# A nanobody against a phage gp6-like head-tail connector protein

The starting design was a nanobody (VHH) that lay across a largely helical surface of its target, a phage gp6-like head-tail connector protein from Clostridia.

Target sequence: MAYATYDFYQESFGGNAISQADFDRFAKRASEYLDLVTHGRAAFYWDDEDLVKKACCAVAEAIKINEEGGGVVAESVGKITRNYAAGITNTPNEEERLSIAVCRYLLPTGLLYLGV

Starting binder sequence: QLQLVESGGGLVQPGGSLRLSCEASGSTFRFVIMAWYRQAPGKQRELVAWITSGGSTTYADSVKGRFTISRDNAKNTVYLQMNSLRPEDTAIYYCAAVPVFGGQLIIHWGKGTPVTVSS

All structures and outcomes were computed, and none was confirmed by experiment. Numbering runs sequentially along each chain and follows no antibody scheme.

All three binder loops met the target's helical stretch from E95 to L107. In CDR1, V32 rested against target E96 and I100, and I33 against target C103. CDR2 contributed W50, T52 and S53, while CDR3 supplied L105 and a backbone hydrogen bond from G103 to target E95. In the framework, Y37 hydrogen-bonded to the backbone of target L107, and L47, W109 and R45 covered the target's C-terminal stretch.

Each variant was made from the best design so far, called the reference, and compared with it. Edits were carried forward only where stated.

## CDR2 and its neighbouring loops

S56E placed a carboxylate at a CDR2 position whose serine had no lasting contact with the target. The variant's predicted affinity was maintained. The glutamate formed a salt bridge with target R104, while binder R45 lost its contact with target V116. An exposed ion pair may do little more than repay the cost of shedding water.

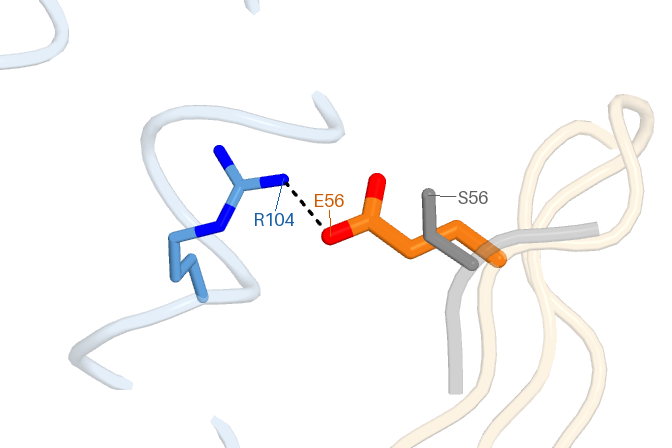
The S56E edit beside target R104, with the old side chain in gray, the new one in orange and the target in blue. These views use one predicted model apiece and draw its polar contacts as dashes; the text follows the consensus of the predictions, so the two can differ.

R30F/F101I replaced two residues that only grazed the target, at P92 and E95 respectively. Compared with the reference, the pair produced looser predicted binding. The binder could not be placed reliably, so no contacts explained the loss, and neither edit could be singled out.

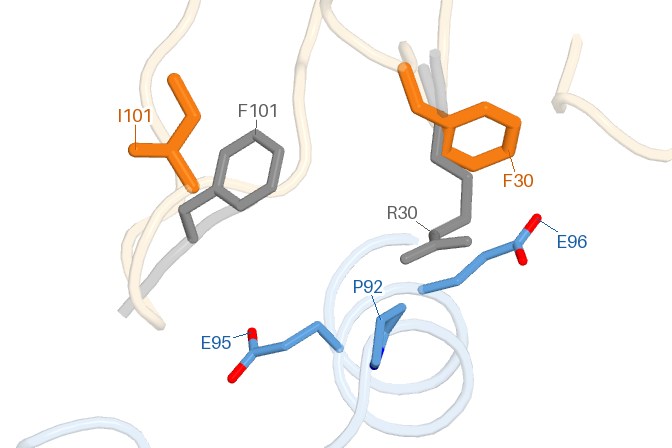
The R30F/F101I edits with target P92, E95 and E96.

V100I added one carbon to a CDR3 valine that lightly touched target E95. This edit did not move predicted binding. The isoleucine made fuller contact with that glutamate, but a little more hydrocarbon against a charged residue apparently offered little.

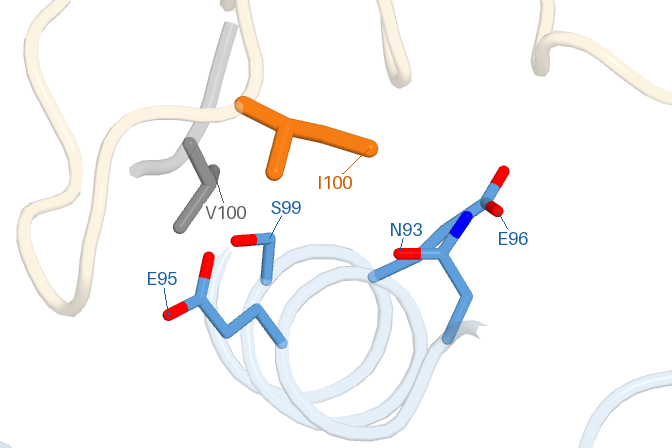
The V100I edit with target N93, E95, E96 and S99.

I33W/S53K enlarged both the isoleucine lying against target C103 and the serine hydrogen-bonded to target E96. When these edits were introduced, the modelled complex was far weaker. No dependable arrangement emerged. Although lysine could in principle pair with the glutamate, either larger side chain may have crowded the helix.

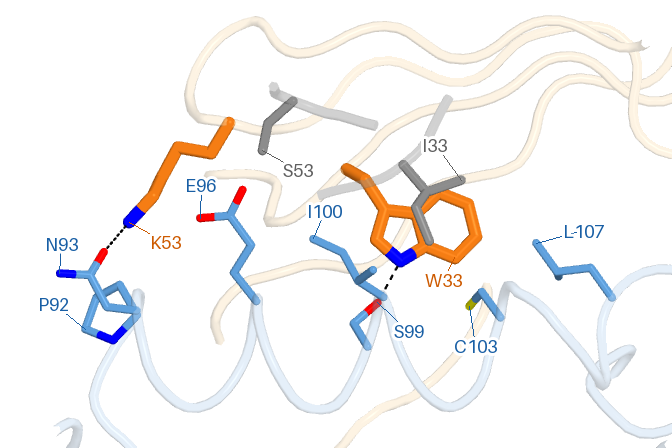
The I33W/S53K edits with target P92, N93, E96, S99, I100, C103 and L107.

V32I/V100I lengthened two valines, the first resting on target E96 and I100 and the second brushing target E95. The variant's predicted affinity decreased, and its position on the target was uncertain. Since V100I alone had been neutral, the loss pointed to V32I in this particular sequence or to the two edits in combination.

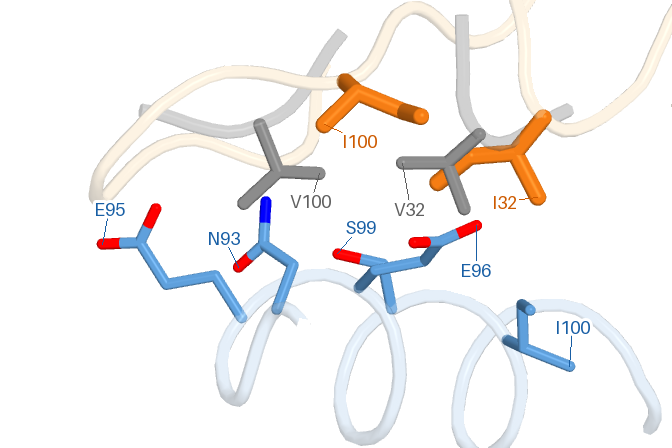
The V32I/V100I edits with target N93, E95, E96, S99 and I100.

W50L removed the CDR2 indole that spanned target C103, R104 and L107. Relative to the reference, it gave looser computed binding. No trustworthy pose was found, but leucine probably could not cover the surface reached by the broad, flat ring.

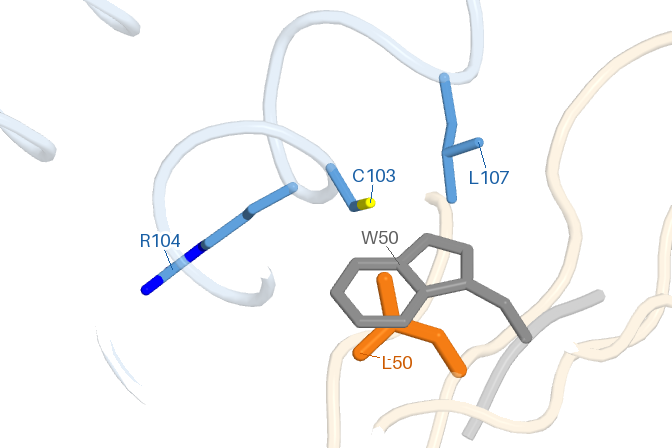
The W50L edit with target C103, R104 and L107.

## The nonpolar flanks of the helix

L105D put a charge in place of the CDR3 leucine nestled among target V37, S99, V102 and C103. The edit deserved a look because it left predicted binding about where it was. The aspartate made no stable contact, the binder shifted, and its V32 parted from target I100. Repositioning may have spared the carboxylate a nonpolar environment, although the contacts did not explain why losing the leucine cost so little.

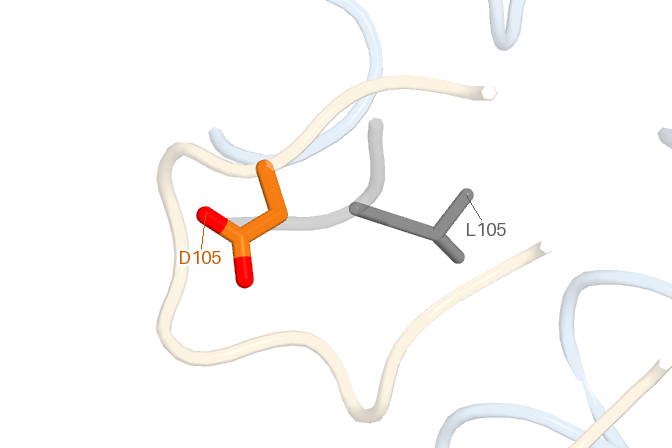
The L105D edit, with the old binder laid onto the new pose and no target residue near enough to draw.

T52Y introduced an aromatic ring where a compact CDR2 threonine met target I100. With this edit, the predicted complex was far weaker. The binder had no well-defined placement, and a likely reason was that the space against the helix could not accommodate tyrosine.

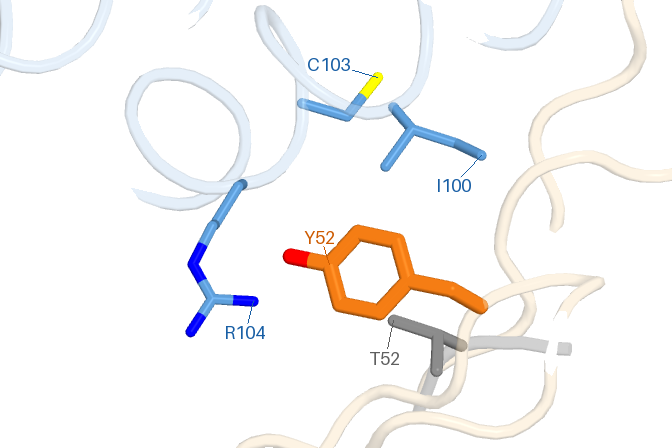
The T52Y edit with target I100, C103 and R104.

## CDR1 and CDR3 at the acidic end of the helix

F31I/Q104L changed one residue in CDR1 and one in CDR3, neither of which had a steady partner on the target. The variant's predicted affinity increased greatly, and it became the reference, carrying both edits forward.

The new side chains did little directly: I31 still had no steady contact, and L104 only skimmed target E95. Nearby, however, binder R30 gained a hydrogen bond to target N93, and the backbone of binder F101 gained one to target E95. One or both edits may have favored loop shapes that presented existing polar groups more effectively.

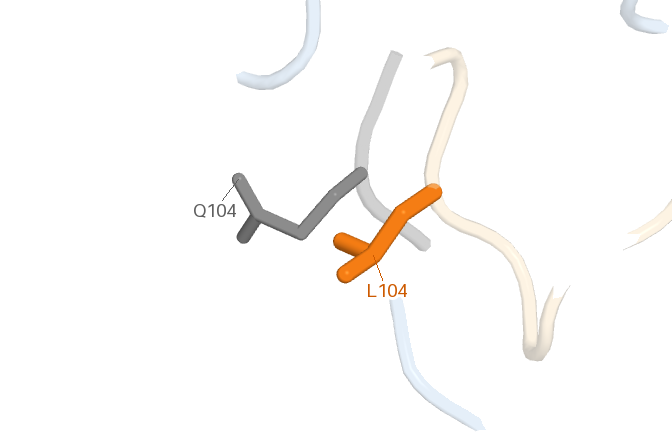
The Q104L edit, with no target residue close enough to be shown.

G103M/L104K replaced the glycine whose backbone bonded to target E95, together with the leucine that skimmed the same residue. Against the new reference, the pair produced much looser predicted binding. The methionine reached target Y33, L36, A86 and I88, whereas the lysine found no lasting partner. Binder F101 and G102 lost their backbone hydrogen bonds to target E95, and binder V100 left target P92. The added packing apparently could not compensate for a disturbed loop, though either edit might have been responsible.

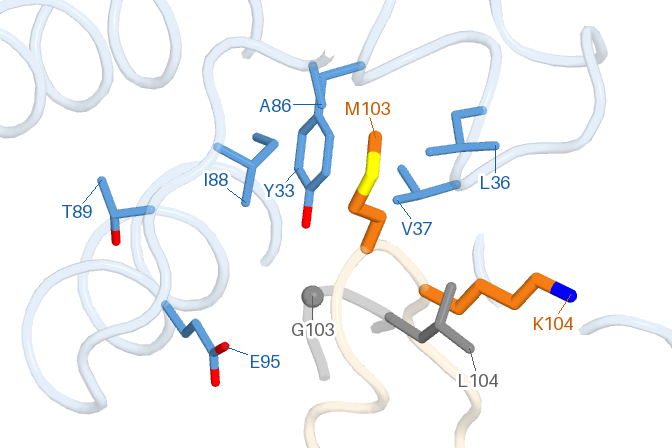
The G103M/L104K edits with target Y33, L36, V37, A86, I88, T89 and E95.

R30W exchanged an arginine that now lay against target P92, hydrogen-bonded to N93 and formed a salt bridge with E96. This single edit was instructive because it severely impaired predicted binding. Tryptophan merely brushed target E96, and the backbone bond from binder F101 to target E95 disappeared. The site seemed to need the charge and hydrogen-bond donors of a guanidinium group, which aromatic bulk could not replace.

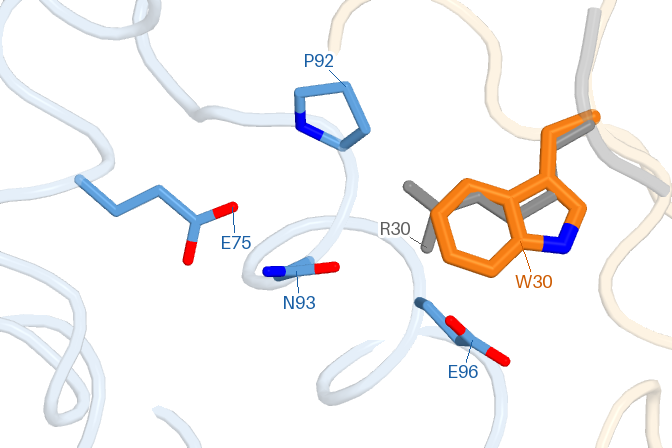
The R30W edit with target E75, P92, N93 and E96.

## The CDR3 turn and its returning strand

G102R/L105P altered a glycine that bonded through its backbone to target E95 and the leucine seated among target V37, S99, V102 and C103. When both edits were introduced, the modelled complex was about as tight as before. The arginine held no steady contact, while the proline met target V37 and L112 in a shifted pose.

Binder V32, W50 and V100 gained contacts with target S99, P108 and E96, respectively. In exchange, binder I33 left target I100, binder W50 left target R104, and binder Y37 lost its hydrogen bond. These gains and losses may have roughly cancelled.

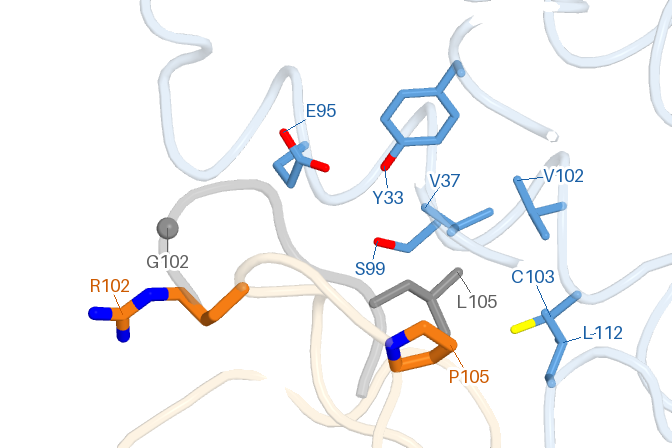
The G102R/L105P edits with target Y33, V37, E95, S99, V102, C103 and L112.

G102D/I107P changed the same glycine along with an isoleucine that touched target L112. The variant's predicted affinity fell. The aspartate had no stable partner, and the proline lay against target L107, L112 and Y113. As the pose moved, binder R30 traded its bonds with target N93 and E96 for a salt bridge with E95. Binder V32 and I33 reached target S99, but V32 lost target I100. Repulsion near the target's glutamates or the backbone constraint of proline could have driven the rearrangement.

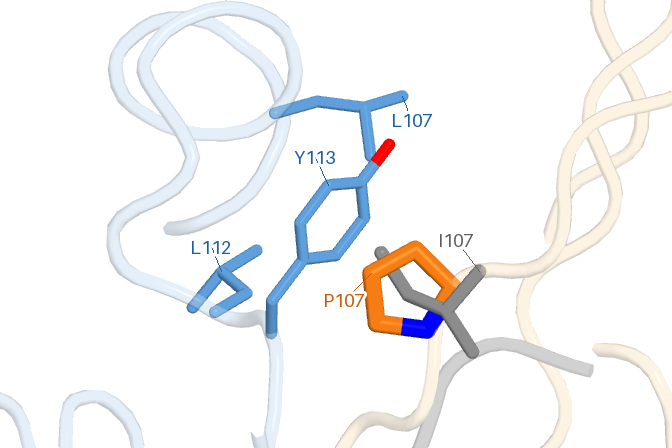
The I107P edit with target L107, L112 and Y113.

## Around target E95, E96 and I100

I33E/S53G put a carboxylate where isoleucine contacted target I100 and C103, and removed the hydroxyl that bonded to target E96. Compared with the reference, it produced far looser computed binding. No reliable pose remained. Burying a charge against nonpolar residues and losing a hydrogen bond were both plausible costs, but they could not be separated.

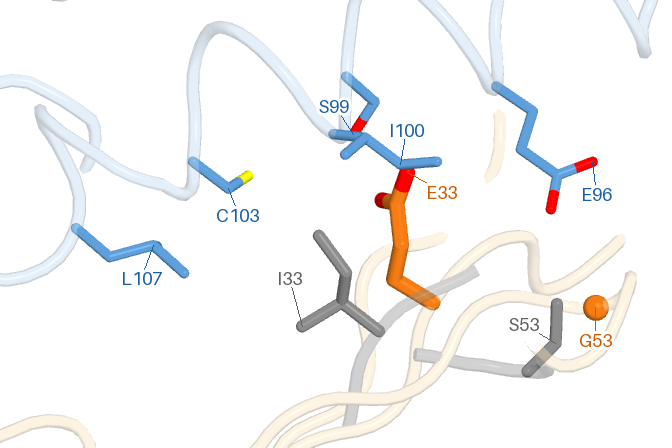
The I33E/S53G edits with target E96, S99, I100, C103 and L107.

R30Q/L104V neutralized the arginine engaged with target P92, N93 and E96, and shortened the leucine at the edge of target E95. The pair sharply impaired predicted binding. Glutamine and valine made only glancing contact with target E96 and E95, respectively. Binder F101 and G102 lost their backbone bonds to target E95, and binder V100 lost target P92. The resemblance to R30W suggested that the arginine helped hold both loops in place, although L104V may have contributed.

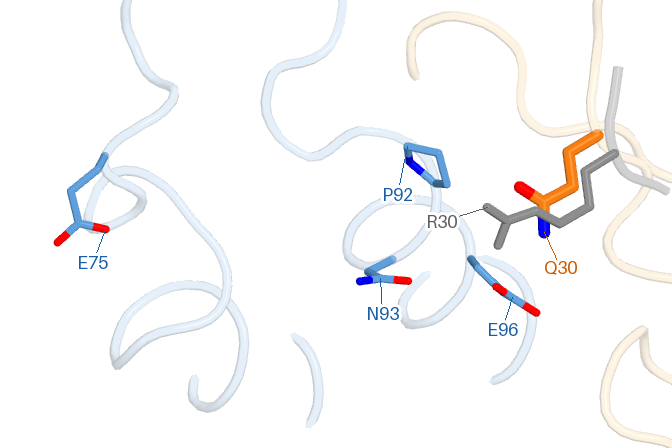
The R30Q edit with target E75, P92, N93 and E96.

F101P changed a CDR3 residue that hydrogen-bonded to target E95 through its backbone. When it was introduced, the predicted complex was weaker. Proline scarcely reached the glutamate, and binder L105 lost contact with target C103. Proline has no amide hydrogen to donate, which probably accounted for at least part of the loss.

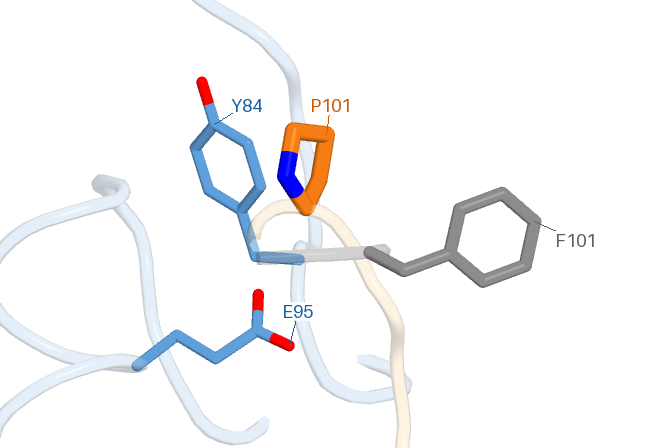
The F101P edit with target Y84 and E95.

V32I, this time alone and in the F31I/Q104L background, extended the valine resting on target E96 and I100. The variant's predicted affinity increased, and it became the reference. Isoleucine kept those contacts and added target E95 and S99, while the backbone of binder G103 gained a hydrogen bond to target Y33. The extra carbon seemed to fill space along the helix. Given the earlier loss with V32I/V100I, the benefit probably depended on the surrounding loop residues.

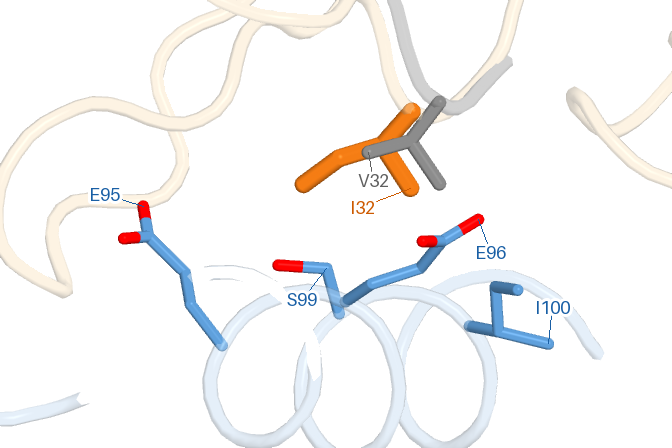
The V32I edit with target E95, E96, S99 and I100.

S53N/S56E replaced two CDR2 serines, the first hydrogen-bonded to target E96 and the second without a steady partner. Compared with the reference, the pair produced equivalent predicted binding. The glutamate again paired with target R104, but the asparagine only grazed target E96. Binder W109 gained contact with target V116, whereas binder R30 lost its bond to the backbone of target P92, and binder I32 and W50 parted from target E95 and C103, respectively. The new interactions apparently did no more than offset those surrendered.

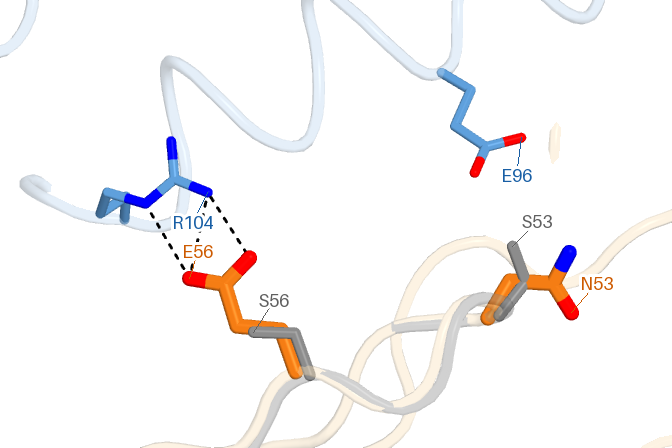
The S53N/S56E edits with target E96 and R104.

## The interface as a whole

The best design was F31I/V32I/Q104L, which was predicted to bind far better than the starting nanobody and had a confidently modelled interface.

Final binder sequence: QLQLVESGGGLVQPGGSLRLSCEASGSTFRIIIMAWYRQAPGKQRELVAWITSGGSTTYADSVKGRFTISRDNAKNTVYLQMNSLRPEDTAIYYCAAVPVFGGLLIIHWGKGTPVTVSS

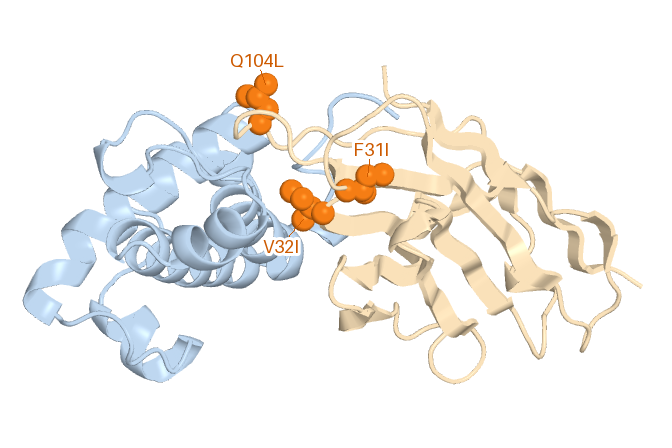
The whole final complex, with the target in pale blue, the binder in pale orange and the side chains of F31I/V32I/Q104L as orange spheres.

At the acidic end of the target helix, the predictions favored polar recognition. Arginine at binder position 30 engaged target P92, N93 and E96, while the backbone of binder F101, G102 and G103 hydrogen-bonded to target E95. Binder I31 and L104, tested as a pair, appeared to support this arrangement indirectly.

Farther along the helix, the favored binder had isoleucines at 32 and 33, a broad aromatic ring at 50 and a compact residue at 52, with serine at 53 as a small polar partner for target E96. Its framework residues Y37, R45, L47 and W109 covered the target's C-terminal stretch but were never varied. Binder position 105 tolerated substitution with a shift in pose, and a salt bridge from position 56 brought no net gain.

The predictions argued against replacing binder R30, shrinking W50, or placing a bulky ring at 52 or proline at 101. Less directly, paired edits cautioned against bulk or charge at 33 and against giving up glycine at 103. Above all, they favored close nonpolar packing that preserved the hydrogen bonds around target E95 and E96.